# Side-chain substitutions in a minibinder against peptide deformylase

An exposed protein surface that mixes greasy side chains, charges and open backbone poses a chemical problem: a partner must cover the hydrocarbon while compensating every polar group it takes away from water. Peptide deformylase from *Blochmanniella floridana* offers such a surface, with a strand edge flanked by loops and a helix.

Target sequence: MSILQMLYYPDQRLRKIARSVSIISHDTKKIISDMFETMYFQQGIGLAATQVDIHQKIIVIDLNNNIQKRLVFINPCIIKKIGTITHIIEGCLSIPKIRASVPRSQNIIVQSLDENGNNFEMEATDLLSVCIQHEIDHLLGKLFIDYLSPFKIQRIHKKINKWSTVYKNHIKLSH

Starting 79-residue minibinder: SLRDQFTEVINMMEKEKNGNNFVIFYLRTKEGKTERWSVKFSDPDERAAYADKGEEAAINQDLDFILNTAKPSSPKDDQ

In silico complex, binder last:
Amino acid sequence: MSILQMLYYPDQRLRKIARSVSIISHDTKKIISDMFETMYFQQGIGLAATQVDIHQKIIVIDLNNNIQKRLVFINPCIIKKIGTITHIIEGCLSIPKIRASVPRSQNIIVQSLDENGNNFEMEATDLLSVCIQHEIDHLLGKLFIDYLSPFKIQRIHKKINKWSTVYKNHIKLSH
Amino acid sequence: SLRDQFTEVINMMEKEKNGNNFVIFYLRTKEGKTERWSVKFSDPDERAAYADKGEEAAINQDLDFILNTAKPSSPKDDQ
């Protein structure tokens, strides 16, 4: 297992649209393993392959640092959004130190392949629902800040510009 | 201290169930676990006022506010 290089906003590679995985190979399983290692190193609960410059429809989620309960989604598709849209305060590993309110469905039904290529369908609720929606957006080149008003985006850019030297130094120290 | 057990606020959400109103925080522990902390309200005006402060706390990563005003919970407690 190895730590993959994270992409950070405003890197335009975060905007690439991932392509479907046609064959789950040994290389696919290595990508999944490396994505989990990277997610744990960054202390995240979810990671999309787009965030590590791999443009395949692969997501990893572990809400509780529990290897028996961790989830892999390959070619995921939300087939149903259930209930009301609520606003959720979210963050992202690719946009450090930023939290903002975004609209999400409280419940979804998702279809996907698991890491062995088996089809599955599940209902996700609450935190898991939000996490899956967030990670699927990454595969479409979409970031949670894309839901924000122009005024909120302007404030975020000011924060990033204010931290530009500290932000760059933090990334270098992490190596 | 209790604050030192947590590294970040992952999410905040508002929830209504069975006439009760909740503000829910998901917190990341140093061990990499996710803990659910919530506050329950019967009065939606009190929930709204709290949620405004909670949103600011989640954005600013003010763990002290959350830990001093909310308590550990599970989704079963929402019943």
């Amino acid at each position: 297992m190895s730590i993959l290089q994270m992409l950070y906003y405003p890197d335009q590679r975060l905007r690439k649209i991932a392509r479907s995985v046609s064959i789950i190979s040994h290389d696919t399983k290595k990508i999944i393993s490396d994505m989990f290692e990277t997610m744990y190193f960054q202390q995240g609960i979810g990671l999309a392959a787009t965030q590590v410059d791999i443009h395949q429809k692969i997501i990893v989620i572990d809400l509780n640092n529990n290897i028996q309960k961790r989830l892999v989604f390959i070619n995921p598709c939300i087939i149903k959004k259930i209930g009301t849209i609520t606003h959720i305060i979210e963050g992202c590993l690719s946009i450090p130190k930023i939290r903002a309110s975004v609209p999400r469905s409280q419940n979804i039904i998702v279809q996907s392949l698991d890491e062995n290529g088996n089809n599955f369908e599940m209902e996700a609720t609450d935190l898991l629902s939000v996490c899956i929606q967030h990670e699927i957006d990454h595969l479409l080149g979409k970031l949670f800040i894309d839901y924000l008003s122009p005024f909120k985006i302007q404030r975020i850019h000011k924060k990033i510009n204010k931290w530009s030297t500290v932000y760059k130094n933090h990334i270098k120290l992490s190596h | 201290s209790l604050r030192d057990q947590f590294t970040e606020v992952i999410n905040m959400m508002e929830k209504e169930k069975n006439g009760n109103n909740f503000v829910i925080f998901y917190l990341r522990t140093k061990e990499g676990k996710t803990e659910r902390w919530s506050v329950k309200f019967s009065d939606p005006d009190e929930r709204a006022a709290y949620a405004d402060k909670g949103e600011e706390a989640a954005i600013n990563q003010d763990l002290d506010f959350i830990l001093n005003t909310a308590k550990p919970s599970s989704p079963k407690d929402d019943q």

All structures and outcomes here come from modelling and are plausible predictions, untested by experiment.

The binder's first strand paired with the target's backbone at Ile89, while its third strand met the target loop from Leu63 to Asn65. Each design was made from, and compared with, the best one so far, called the template. Substitutions always refer to the binder.

## Glu14 to Pro and Lys15 to Gln

In the first strand, Glu14 grazed the target's Thr86 and Gln106, and Lys15 formed a salt bridge with its Asp126. The double substitution was expected to enhance affinity and became the template. Pro14 lightly contacted the same target residues plus His87 and Ile88, while Gln15 hydrogen-bonded to Asp126. Proline may have steadied the backbone, although the two effects were not separated.

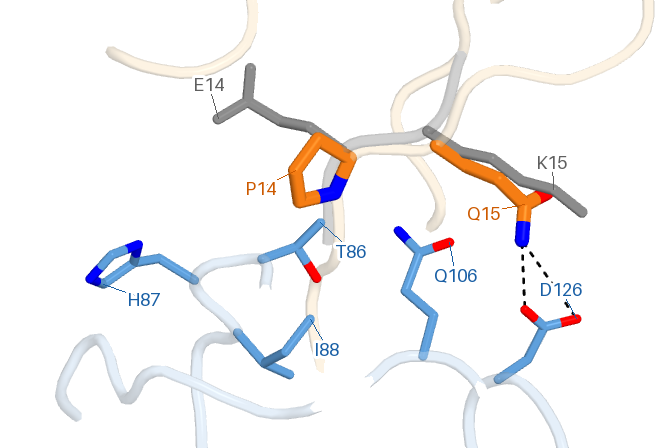
Glu14 to Pro and Lys15 to Gln near target Thr86, His87, Ile88, Gln106 and Asp126, with old side chains gray, new ones orange and target residues blue. Throughout, dashed lines are the polar contacts of just the one model drawn; a bond that most other predictions lack is treated as absent in the text.

## Met13 to Val and Thr34 to Ser

Met13 lay against the target's Ile88 and Asp126, and Thr34, in the third strand, hydrogen-bonded to the target's backbone at Leu63 and Asn64. This design was predicted to bind much more weakly. No reliable placement on the target emerged. Valine lacks methionine's reach and serine is a poorer strand former than threonine, so either could have been responsible.

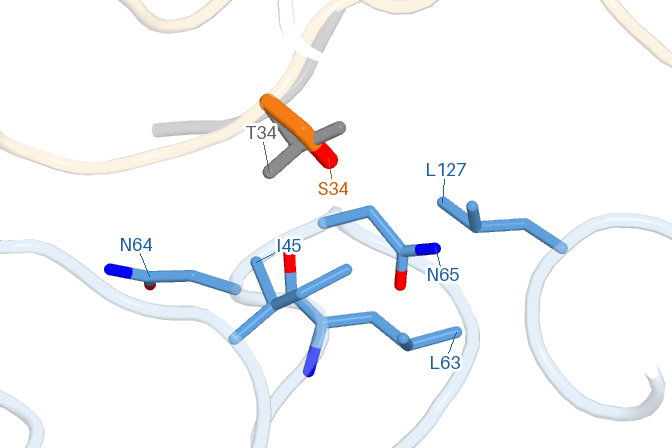
Thr34 to Ser, overlaid on the earlier pose, near target Ile45, Leu63, Asn64, Asn65 and Leu127.

## Tyr26 to Phe and Lys33 to Gln

Tyr26, in the second strand, rested on the target's Leu127, while Lys33, in the third, touched and hydrogen-bonded to its Asn64. The pair was computed to be strongly unfavorable. Yet Phe26 still met Leu127, and Gln33 stayed against Asn64, bonding to its backbone. A hydroxyl and a positive charge were gone, but the contacts did not explain so large an effect.

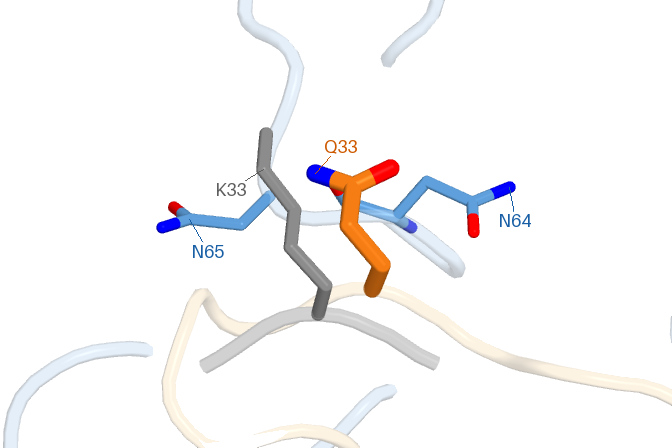
Lys33 to Gln beside target Asn64 and Asn65.

## Glu55 to Leu and Ile59 to Leu

Both of these helix residues leaned on the target's Ile89, and Ile59 also met its Arg99. The result was expected to be a far weaker binder, and its position on the target became uncertain. Leucine may seem a natural neighbor for isoleucine, but losing the charge at 55 or shifting the branch point at 59 could have disturbed the fit.

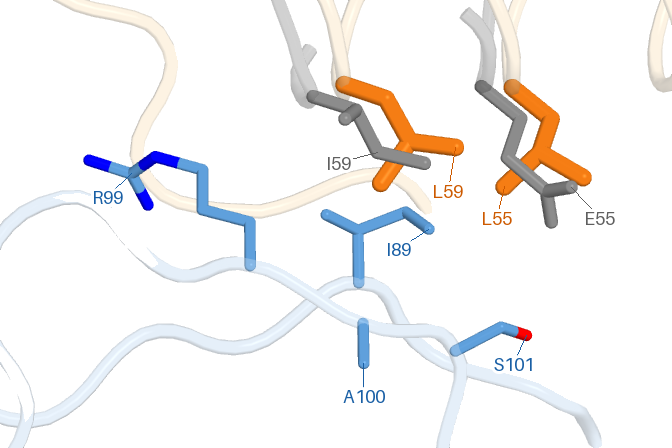
Glu55 to Leu and Ile59 to Leu with target Ile89, Arg99, Ala100 and Ser101.

## Lys17 to Tyr and Gln61 to Met

Lys17, in the first strand, had no lasting target contact, and Gln61, in a loop, only brushed the target's Arg99. These substitutions were expected to reduce affinity sharply. Tyr17 skimmed the target's Asp126, Met61 remained at the edge of Arg99, and the binder's Asn11 gained contact with target Ile88. The cause was unclear, though both new side chains added hydrophobic surface with little to cover it.

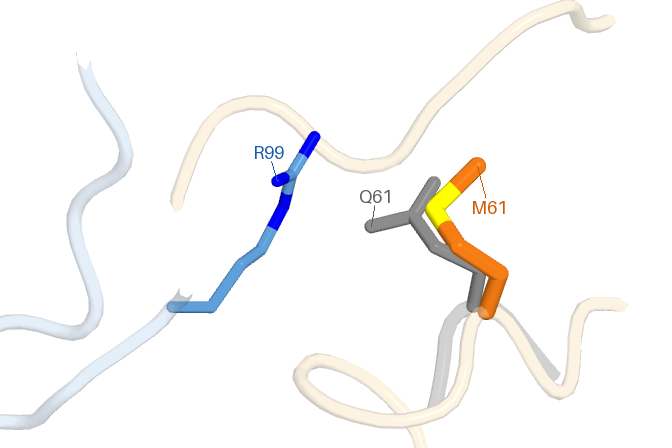
Gln61 to Met beside target Arg99.

## Met13 to Tyr

The methionine lying against the target's Ile88 and Asp126 was changed on its own. Binding was predicted to be far weaker, and the complex could not be modelled with confidence. Taken with the earlier valine design, this suggested that the position suits a long, flexible chain better than a rigid ring or a short branch.

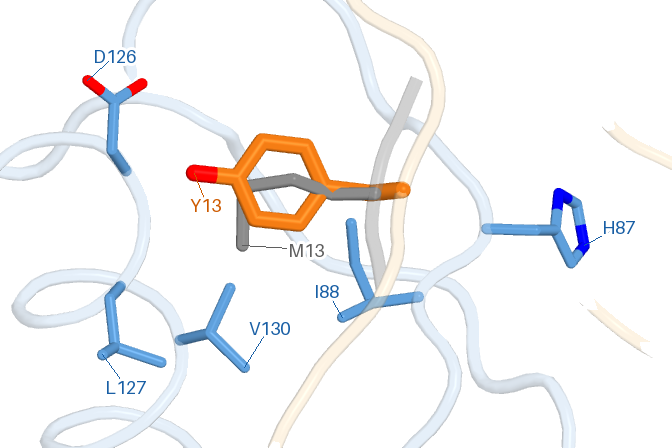
Met13 to Tyr, overlaid on the earlier pose, among target His87, Ile88, Asp126, Leu127 and Val130.

## Tyr26 to His and Ala58 to Lys

Tyr26 covered the target's Leu127, and Ala58, on the helix, sat against its Ile89. The combination was computed to be highly unfavorable and gave no dependable binding geometry. Histidine is a smaller, more polar cover for leucine, while lysine puts length and charge where a methyl group had fitted. Either change might have sufficed.

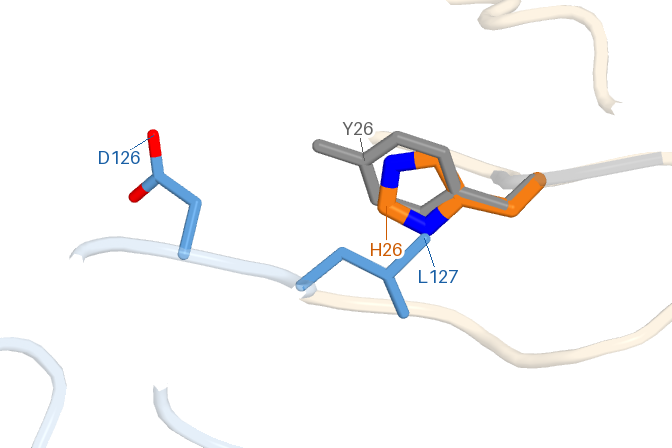
Tyr26 to His, overlaid on the earlier pose, near target Asp126 and Leu127.

## Asn11 to Leu

Asn11, in the first strand, hydrogen-bonded to the backbone of the target's Ile89 and touched its Leu127. The leucine design was predicted to bind more tightly and became the template. Leu11 gave up the hydrogen bond but nestled against target Ile88, Glu90 and Leu127. In these largely nonpolar surroundings, burying a similarly sized hydrocarbon was probably worth more than the amide's bond.

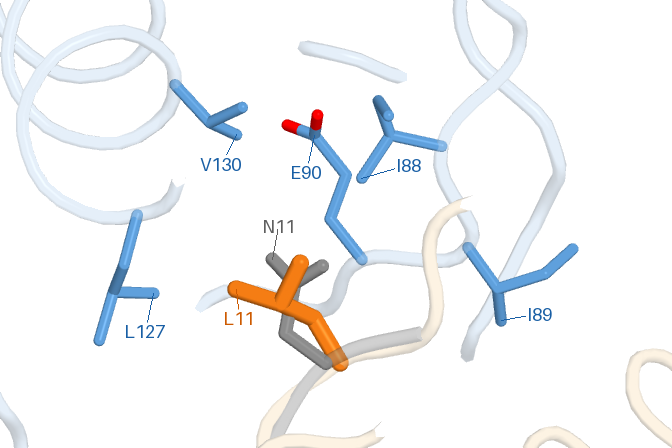
Asn11 to Leu among target Ile88, Ile89, Glu90, Leu127 and Val130.

## Gly54 to Ala and Asn60 to Asp

Neither of these helix residues made a persistent contact with the target. Predicted affinity was essentially unchanged, and the template was retained. The new side chains also stayed clear of the interface, which probably explained their lack of effect.

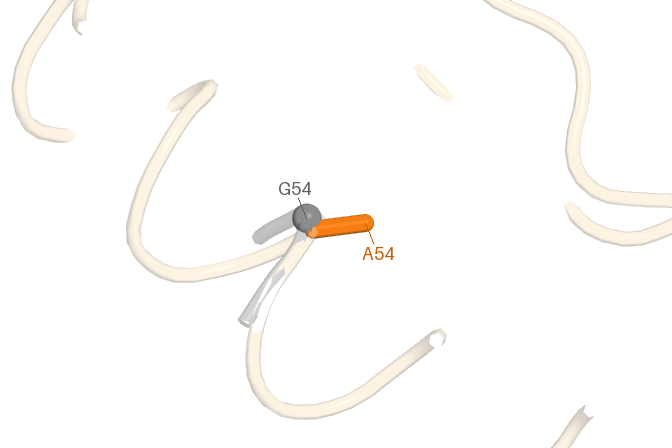
Gly54 to Ala, with no target residue near enough to be drawn.

## Ala58 to Glu and Gln61 to Ala

Ala58 adjoined the target's Ile89, and Gln61 lay at the fringe of its Arg99. This design was expected to be a much weaker binder. Neither replacement held a target contact, and the binder's Glu8 lost its salt bridge to Arg99, although its Arg28 gained a hydrogen bond to the backbone of target Gly44. As with lysine earlier, a long, charged residue at 58 may have displaced the helix, but it was not tested alone.

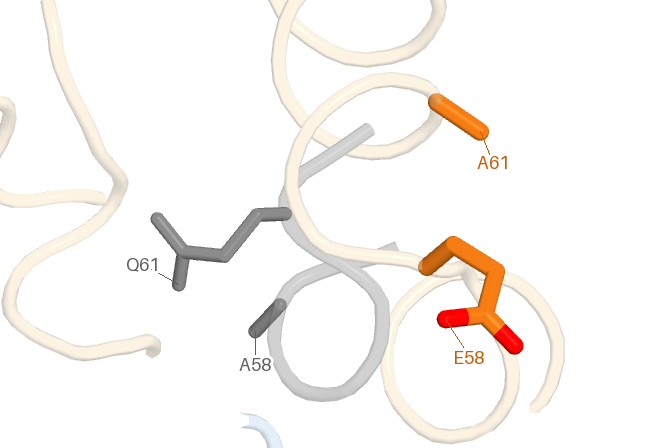
Ala58 to Glu and Gln61 to Ala, with the old binder overlaid on the new pose and no target residue close enough to show.

## Gln15 to Lys and Asn21 to Tyr

Gln15 hydrogen-bonded to the target's Asp126, whereas Asn21, in the second strand, had no regular target partner. The substitutions were computed to be favorable and were carried forward in a new template. Lys15 restored the original salt bridge, and Tyr21 made no stable target contact. Charge pairing was the more visible explanation, though tyrosine could have helped the binder's own sheet. The result also hinted that proline had supplied the first design's gain.

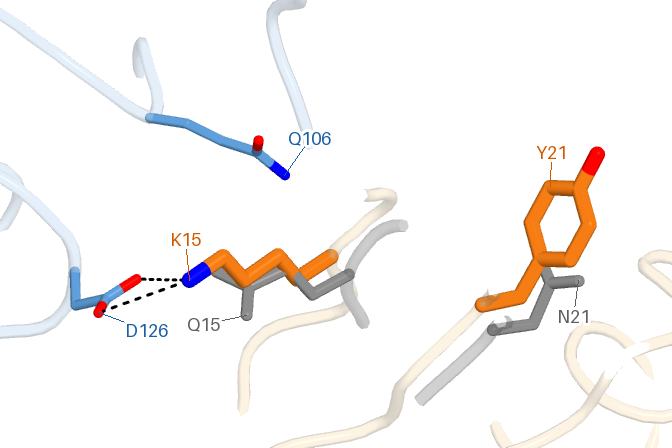
Gln15 to Lys and Asn21 to Tyr, with target Gln106 and Asp126.

## Ile10 to Val

Ile10, in the first strand, pressed against the target's Ile45. Shortening it by one carbon was expected to reduce affinity. Val10 still reached Ile45, and the binder's Gly32 gained a backbone hydrogen bond with target Asn65. The smaller side chain presumably buried less nonpolar surface, a loss the new bond did not repay.

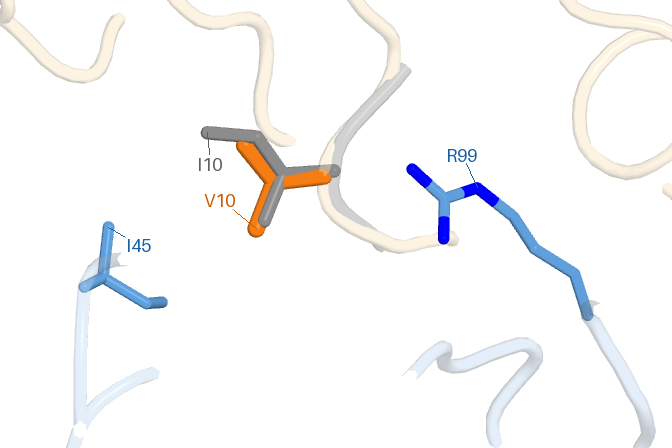
Ile10 to Val near target Ile45 and Arg99.

## Leu11 to Tyr and Pro14 to Ser

In this template, Leu11 fitted against the target's Ile88, Leu127 and Val130, and the backbone of Pro14 accepted a hydrogen bond from its Gln106. The design was predicted to bind far more weakly. Tyr11 kept leucine's neighbors and also reached target Ile45 and Glu90, while Ser14 lost the hydrogen bond and merely grazed target Thr86 and His87. The wider contact may have reflected crowding by the ring, and serine may have loosened the backbone.

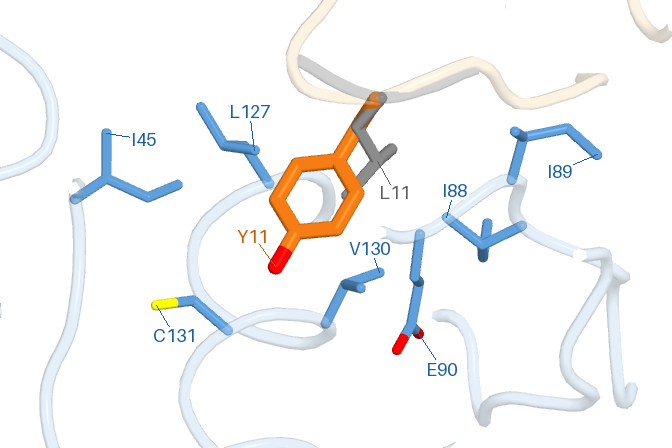
Leu11 to Tyr among target Ile45, Ile88, Ile89, Glu90, Leu127, Val130 and Cys131.

## Lys15 to Glu and Thr34 to Val

Lys15 paired with the target's Asp126, while Thr34 hydrogen-bonded to the target's backbone at Leu63 and Asn64 and touched its Asn65. The changes were computed to be unfavorable. Glu15 brought a negative charge close to Asp126, and Val34, which has threonine's shape without its hydroxyl, made only a nonpolar contact with Leu63. Repulsion and lost hydrogen bonds could both have contributed.

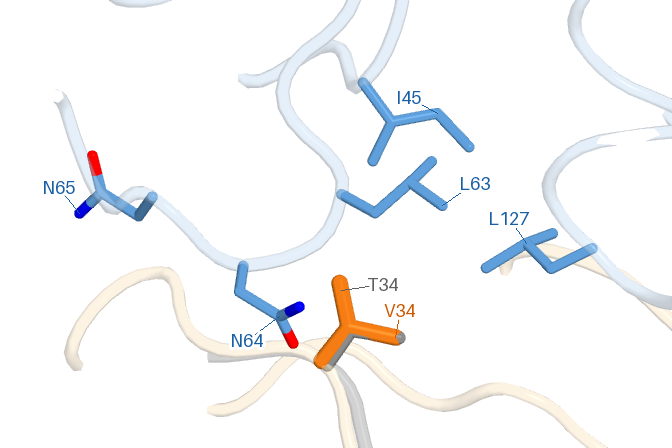
Thr34 to Val near target Ile45, Leu63, Asn64, Asn65 and Leu127.

## Glu55 to Asp

Glu55 extended from the helix to the target's Ile89. The aspartate design was expected to be a weaker binder, although Asp55 kept both the charge and the contact. Aspartate offers less hydrocarbon to a neighboring isoleucine and is a poorer helix former, either of which might account for the difference.

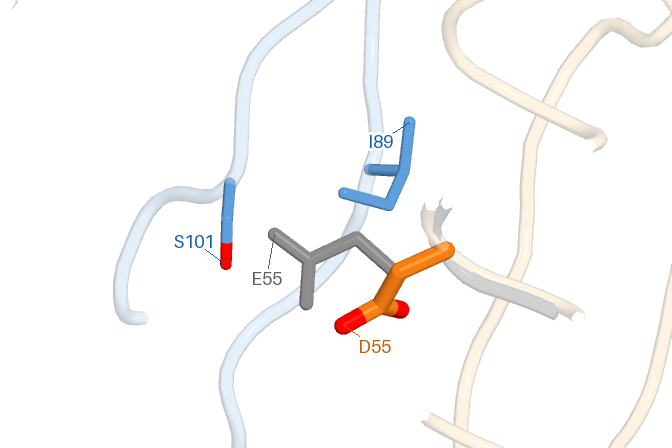
Glu55 to Asp beside target Ile89 and Ser101.

## Arg36 to Trp

Arg36, in the third strand, made only glancing contact with the target's Asp126. Tryptophan here was expected to reduce affinity greatly, and it found no consistent target partner. Arginine may have provided longer-range attraction to the aspartate, or the bulky indole may have upset the binder's sheet.

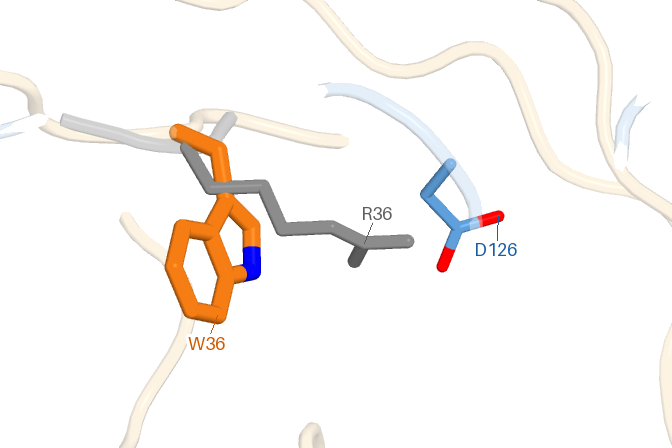
Arg36 to Trp near target Asp126.

## Val9 to Lys

Val9, in the first strand, hydrogen-bonded through its backbone to the target's Arg99. Lysine was computed to be very unfavorable, leaving the binder without a well-defined position. A backbone bond can still depend on the side chain: valine favors an extended strand, and lysine would probably also be repelled by the arginine.

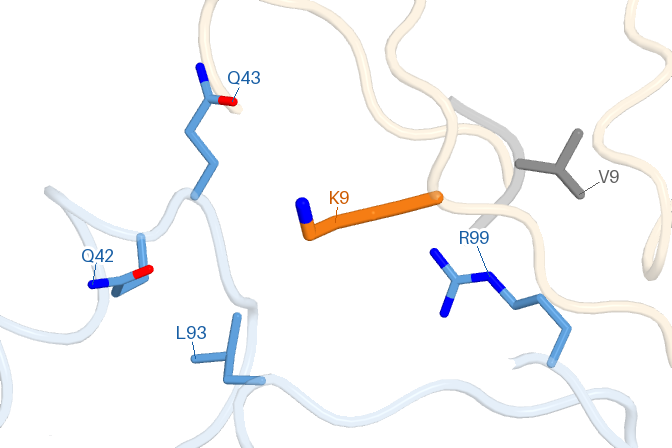
Val9 to Lys with target Gln42, Gln43, Leu93 and Arg99.

## Ile59 to Gly

Ile59, on the helix, lay against the target's Arg99. With glycine, the design was predicted to bind much more weakly, and only a faint contact with Arg99 remained. Removing the side chain likely uncovered the arginine's hydrocarbon stem and made the helix more flexible.

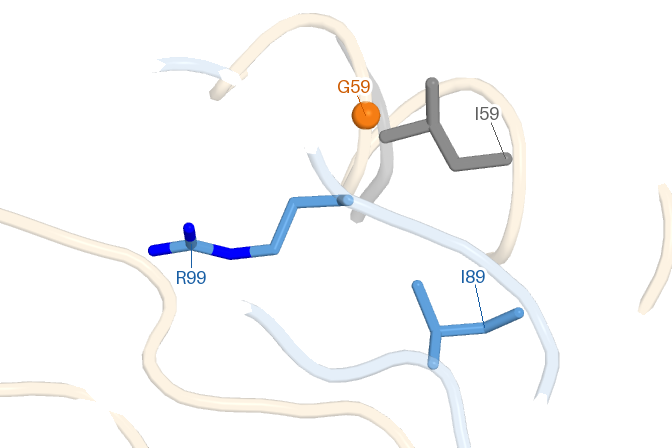
Ile59 to Gly near target Ile89 and Arg99.

## What this target wants from a binder

The best design was the template produced by Gln15 to Lys and Asn21 to Tyr. It differed from the start by Asn11 to Leu, Glu14 to Pro and Asn21 to Tyr, had a confidently modelled interface, and was predicted to bind far more tightly.

Final sequence: SLRDQFTEVILMMPKEKNGNYFVIFYLRTKEGKTERWSVKFSDPDERAAYADKGEEAAINQDLDFILNTAKPSSPKDDQ

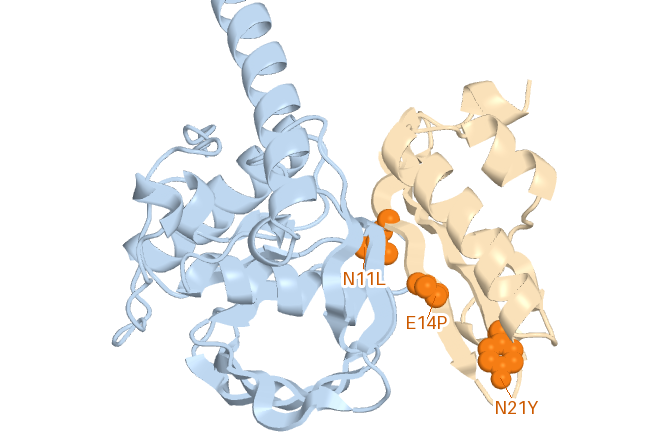
The final complex, with the target pale blue, the binder pale orange and side chains that differ from the start as orange spheres.

The predictions favored a first strand anchored by backbone hydrogen bonds, from Val9 to the target's Arg99, Met12 to its Ile89 and Pro14 to its Gln106. Along that strand, they favored well-fitted nonpolar side chains: Ile10 against target Ile45, Leu11 against target Ile88, Leu127 and Val130, and flexible Met13 over target Ile88. Complementary charges flanked these, with Glu8 facing the target's Arg99 and Lys15 its Asp126.

On the helix, the preferred residues were Glu55 and small Ala58 against target Ile89, and Ile59 against target Arg99. Tyr26 covered target Leu127, while Lys33 and Thr34 supplied hydrogen bonds to the target loop around Asn64. Support for positions 14, 15, 26, 33, 34 and 58 came only from paired substitutions and was less certain.

The predictions argued against shortening residues 10, 55 or 59, placing tyrosine at 13, putting lysine at 9, and trading Arg36 for tryptophan. More tentatively, they disfavored an aromatic ring at 11, a long charged chain at 58, and an acid at 15 facing the target's Asp126.